Designing an antibody against a bacterial globin

How does an antibody grip a surface that is both oily and charged? Our target, a bacterial-like globin family protein from Methyloversatilis, offers a mostly helical site where nonpolar side chains lie among acidic and basic ones. Covering the former releases water, but covering the latter is costly unless the binder supplies polar partners.

Target sequence: MTSGATRPPSMFQQIGGEAPLRRLVNAFYDIVETHPDGAPVHALHQHGFGVAHLREAQFEFLCGFLGGPRYYAERMGHANLRQMHAHVAISQEEIVSWLRCMVHAIEATDIPMDVAPKLMQHLTRAAEALKNRP

Starting antibody Fv: VH: QVQLVESGGGVVQPGRSLRLSCAASGFLFDWYDMHWVRQTTGKGLEWVAIITSDGSKKYYADSVKGRLTISRDNSKNTLYLQMNSLRVEDTALYYCARGTLDGPPGQNALDIWGQGTMVTVSS VL: DIQMTQSPSTLSASVGDRVTITCRASQSISSELAWYQQKPGKAPNLLIYKASTLQSGVPSRFSGSGSGTEFTLTISSLQPDDFATYYCQQYYSGYTFGQGTRVEIK

Binder residues carry H: for the heavy chain or L: for the light chain, while target residues have no prefix. Numbering is sequential along each chain and follows no antibody scheme. Every structure and outcome here comes from computer prediction, with nothing measured in an assay.

At the start, CDR-H1 lies against Leu99, Val103, Glu107, Ala116, Pro117 and Met120, and CDR-H3 meets Arg100, Val103 and His104. Each round mutates the current lead and is compared with it.

Round 1. Q: H:Leu101, in CDR-H3, rests against Arg100, Val103 and His104, and its backbone hydrogen-bonds to Arg100. What does H:Leu101Val do? A: The variant is far less likely to bind, by the model, and the starting design remains the current lead. No reliable bound structure emerges. Valine is shorter and branches next to the backbone, so it probably cannot fill the space as leucine does.

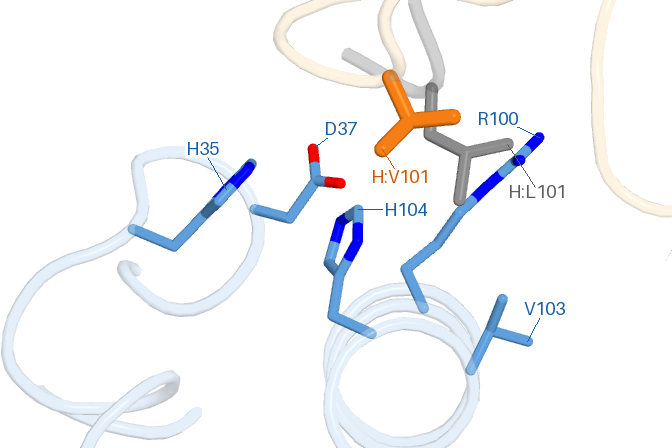
H:Leu101Val near His35, Asp37, Arg100, Val103 and His104, with the old side chain gray, the new one orange and target residues blue. In every panel, a dashed line is a polar contact in that particular model; the text counts only contacts that most of the models share.

Round 2. Q: H:Gly26, in CDR-H1, only grazes Met113. How does H:Gly26Thr fare? A: It ranks far lower and is dropped. The model cannot place the antibody with confidence. So faint a contact hardly explains this, but glycine allows backbone angles that other residues resist, and the loop may depend on them.

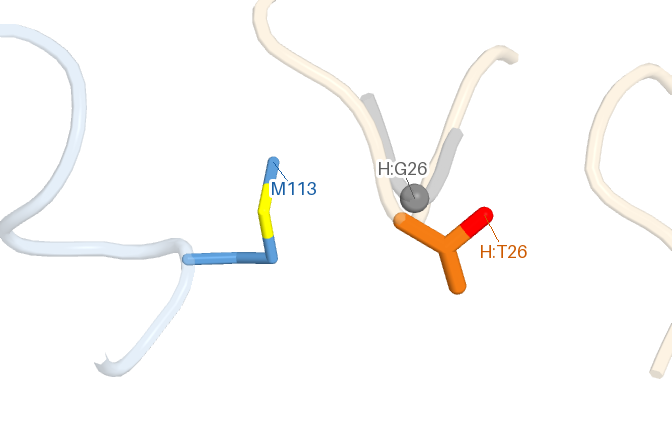
H:Gly26Thr beside the target's Met113.

Round 3. Q: H:Tyr32, in CDR-H1, leans on Val103 and Glu107 and hydrogen-bonds to the latter. What follows from H:Tyr32Ile? A: Binding is predicted to be much worse, so tyrosine stays. The docking becomes uncertain. Isoleucine could suit a nonpolar neighbor like Val103, but it has no donor for the carboxylate of Glu107, which is a likely cause.

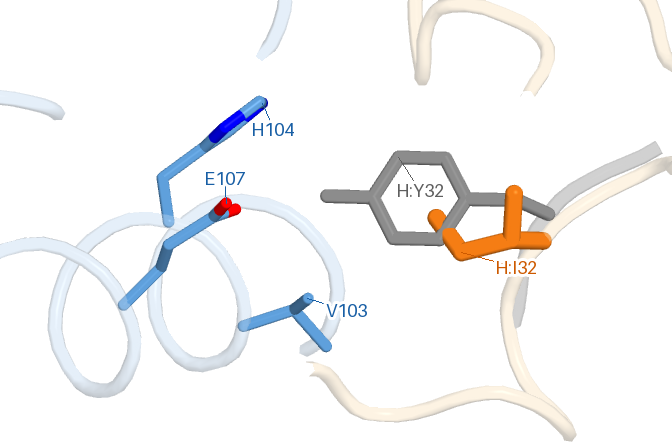
H:Tyr32Ile with Val103, His104 and Glu107.

Round 4. Q: H:Trp31, in CDR-H1, covers Leu99, Val103 and Met120, while H:Leu101 meets Arg100, Val103 and His104. What if we combine H:Trp31Phe and H:Leu101Tyr? A: The pair is expected to reduce affinity sharply and is discarded. There is no dependable complex to inspect. Phenylalanine may cover too little of the nonpolar patch, or tyrosine may fit leucine's space poorly, and we cannot separate the two.

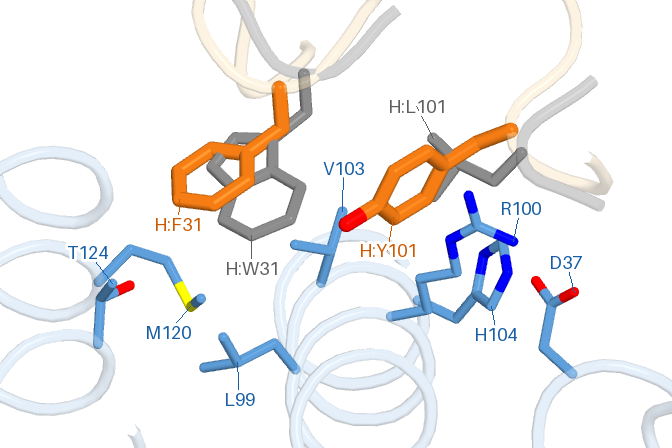
H:Trp31Phe and H:Leu101Tyr amid Asp37, Leu99, Arg100, Val103, His104, Met120 and Thr124.

Round 5. Q: L:Glu32, in CDR-L1, has no lasting contact with the target. What comes of L:Glu32Tyr? A: This design ranks higher and becomes the current lead. The tyrosine makes no consistent contact either, so contacts do not explain the gain. Losing a negative charge or supporting a neighboring loop might help indirectly.

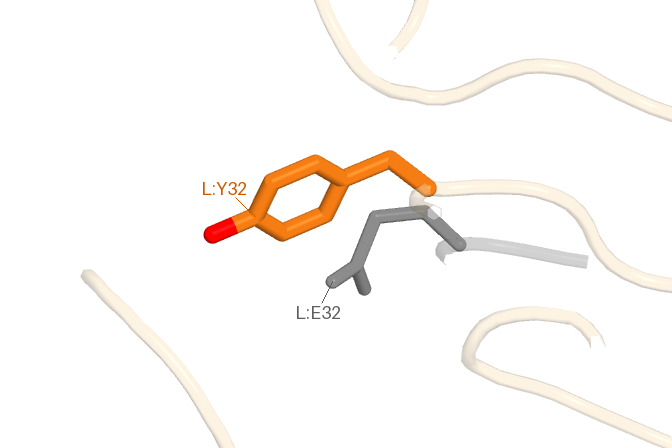
L:Glu32Tyr, with no target residue close enough to be drawn.

Round 6. Q: H:Gly26 brushes Met113, and the backbone of H:Gly103, in CDR-H3, hydrogen-bonds to Arg100. How do H:Gly26Tyr and H:Gly103Val do together? A: By the model, binding becomes far less likely, and both glycines are retained. No convincing binding geometry appears. Either new side chain could strain its loop. Round 2 suggests that losing H:Gly26 may be enough, so we cannot judge H:Gly103Val separately.

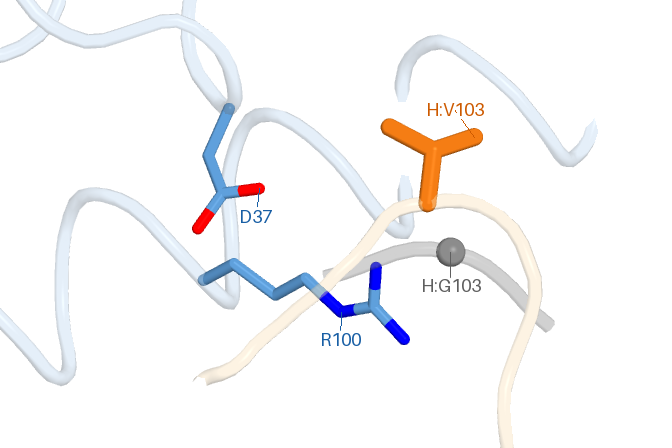
H:Gly103Val near Asp37 and Arg100.

Round 7. Q: H:Arg98, in CDR-H3, lightly touches Glu107, and H:Leu101 still sits against Arg100, Val103 and His104. What is the effect of H:Arg98Lys with H:Leu101Ile? A: The variant ranks far below the current lead and is set aside. Its placement on the target is unresolved. Lysine keeps the charge but has less reach, while isoleucine keeps the size but moves the branch. Either change of shape could be responsible.

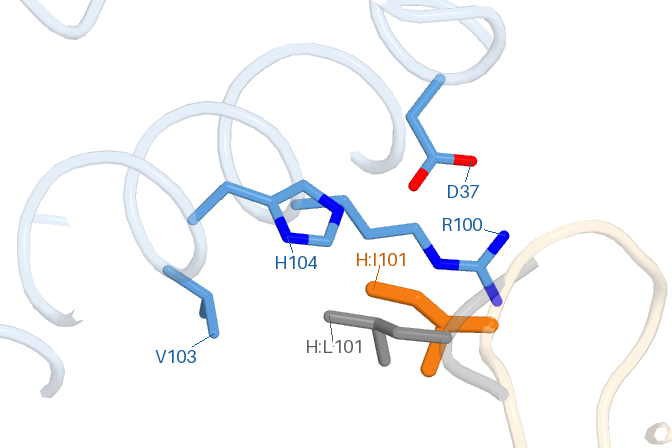
H:Leu101Ile, laid onto the earlier design's pose, with Asp37, Arg100, Val103 and His104.

Round 8. Q: H:Leu28, in CDR-H1, nestles among Val103, Ile106, Ala116, Pro117 and Met120, and its backbone hydrogen-bonds to Glu107. What happens when H:Leu28Phe joins H:Leu101Ile, at the position facing Arg100, Val103 and His104? A: The antibody is predicted to bind much worse, and both leucines stay. The model finds no trustworthy arrangement. A rigid ring may crowd the hollow around H:Leu28, but H:Leu101Ile also appeared in round 7 and could explain both losses.

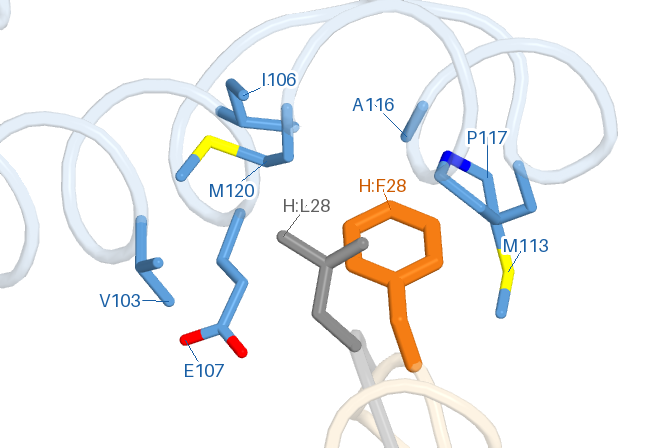
H:Leu28Phe among Val103, Ile106, Glu107, Met113, Ala116, Pro117 and Met120.

Round 9. Q: In CDR-H1, H:Asp30 has no regular target partner, whereas H:Tyr32 touches Val103 and hydrogen-bonds to Glu107. What do H:Asp30Asn and H:Tyr32Arg bring? A: Together they are expected to enhance affinity, giving a new current lead. H:Arg32 forms a salt bridge with Glu107, while H:Asn30 stays out of contact. The backbone hydrogen bond from H:Leu101 to Arg100, absent in the previous lead, also returns. Pairing opposite charges is a plausible source of the gain, though removing the aspartate may contribute.

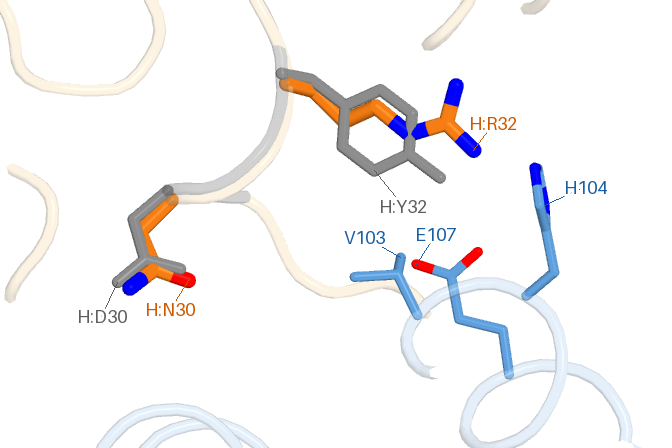
H:Tyr32Arg and H:Asp30Asn with Val103, His104 and Glu107.

Round 10. Q: H:Pro104, in CDR-H3, makes no persistent contact with the target. Where does H:Pro104Phe leave us? A: It ranks lower, so proline is kept. Phenylalanine finds no stable partner, and the contacts offer no explanation. Proline restricts the backbone and may help hold the neighboring residues toward Arg100.

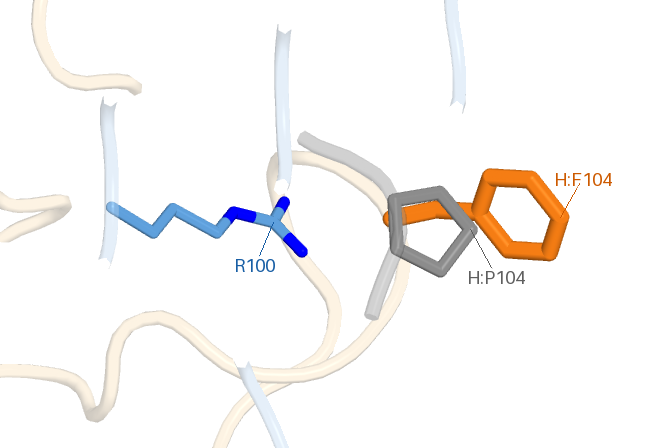
H:Pro104Phe and the target's Arg100.

Round 11. Q: L:Thr53, in CDR-L2, just reaches Pro36. What does the model make of L:Thr53Asn? A: Predicted binding is about the same, and the current lead stands. Asparagine skims Pro36 just as lightly. This looks like the rim of the interface, where either small polar residue can remain mostly in water.

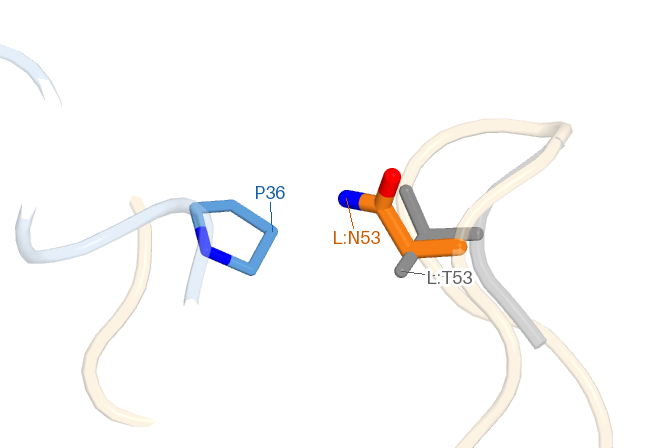
L:Thr53Asn next to Pro36.

Round 12. Q: In CDR-H3, H:Asp102 makes glancing contact with Asp37 and Arg100, and H:Asp111 has no steady partner on the target. How do H:Asp102Ser and H:Asp111Ser fare? A: The design is more likely to bind, by the model, and takes over as the current lead. H:Ser102 hydrogen-bonds to Asp37, while H:Ser111 forms no lasting contact. A hydroxyl presumably suits Asp37 better than another carboxylate, which would repel it, but neither mutation is tested alone.

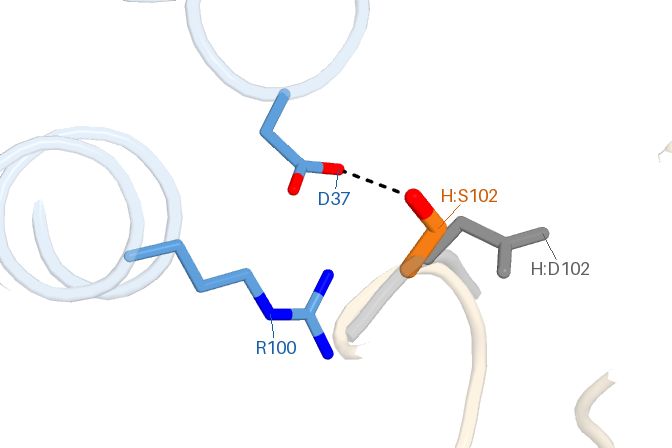
H:Asp102Ser near Asp37 and Arg100.

Round 13. Q: H:Thr52, in CDR-H2, has no consistent target contact, and H:Ser102 hydrogen-bonds to Asp37. What results from H:Thr52Arg plus H:Ser102Asp? A: The pair is predicted to bind worse and is not carried forward. H:Arg52 finds no partner, and H:Asp102 loses the hydrogen bond, merely brushing Asp37 and Arg100. This agrees with our reading of round 12, although the arginine could share the blame.

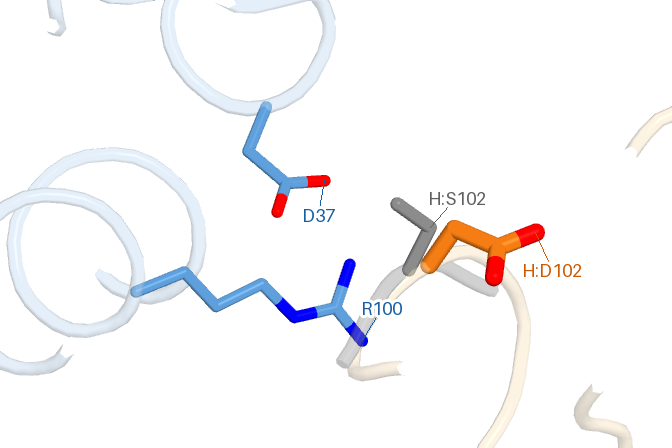
H:Ser102Asp with Asp37 and Arg100.

Round 14. Q: L:Thr53 grazes Pro36, while L:Tyr95, in CDR-L3, has no regular contact with the target. What about L:Thr53Asn together with L:Tyr95Phe? A: The ranking is essentially unchanged, and neither mutation is adopted. L:Asn53 now lies more fully against Pro36, and L:Phe95 remains out of contact. A closer touch at the rim apparently need not improve the prediction.

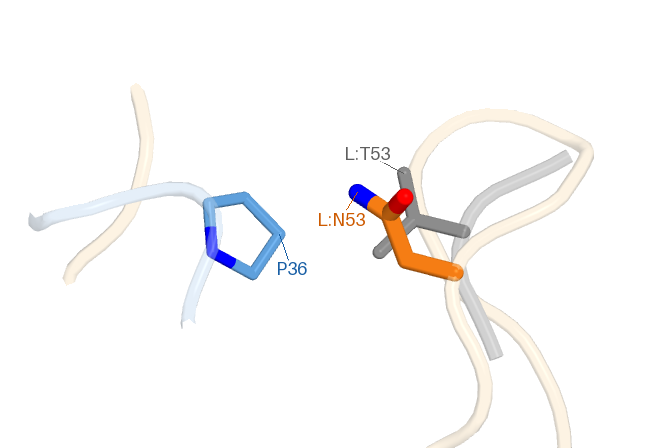
L:Thr53Asn alongside Pro36.

Round 15. Q: H:Arg32 holds a salt bridge with Glu107. What does H:Arg32Ile do? A: It is expected to reduce affinity greatly, so arginine stays. H:Ile32 makes no steady contact, and H:Arg98 forms a salt bridge with Glu107 instead, without making up the loss. Together with round 3, this suggests that position H:32 needs a long side chain able to donate a hydrogen bond.

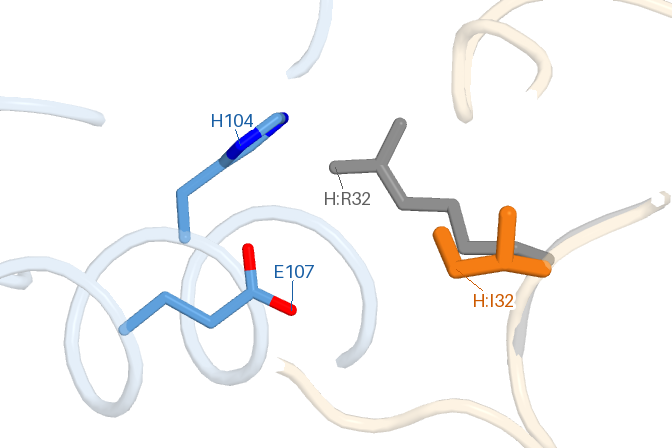
H:Arg32Ile near His104 and Glu107.

The best design overall is the one from round 12, which carries H:Asp30Asn, H:Tyr32Arg, H:Asp102Ser, H:Asp111Ser and L:Glu32Tyr. It ranks far higher than the start, and its interface is predicted with confidence.

Final sequences: VH: QVQLVESGGGVVQPGRSLRLSCAASGFLFNWRDMHWVRQTTGKGLEWVAIITSDGSKKYYADSVKGRLTISRDNSKNTLYLQMNSLRVEDTALYYCARGTLSGPPGQNALSIWGQGTMVTVSS VL: DIQMTQSPSTLSASVGDRVTITCRASQSISSYLAWYQQKPGKAPNLLIYKASTLQSGVPSRFSGSGSGTEFTLTISSLQPDDFATYYCQQYYSGYTFGQGTRVEIK

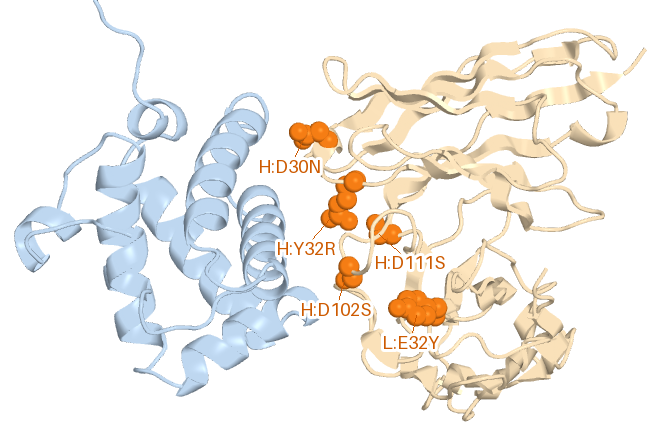
The whole final complex, with the target pale blue, the binder pale orange and the side chains that differ from the start as orange spheres.

So what does this target want? The predictions favor an interface carried by CDR-H1 and CDR-H3, with closely fitted nonpolar side chains. H:Leu28 and H:Trp31 cover the patch around Val103 and Met120, although neither is varied alone, and H:Phe27, never mutated, rests on Glu107. H:Leu101 lies against Arg100, Val103 and His104, and every variant replacing it ranks far lower.

The predictions also favor partners for the target's charges: arginine at H:32 for Glu107, a small hydroxyl at H:102 for Asp37, and the backbones of H:Leu101 and H:Gly103 for Arg100. Every improving round removes acidic side chains from the binder, though charge is never isolated as the cause. On the light chain, tyrosine is preferred to glutamate at L:32, while L:53 and L:95 tolerate the conservative changes tried.

The modelled results argue against a short nonpolar residue at H:32, an acid facing Asp37, reshaping H:Leu101, and replacing H:Gly26 or H:Pro104, which probably shape their loops while making little or no contact with the target.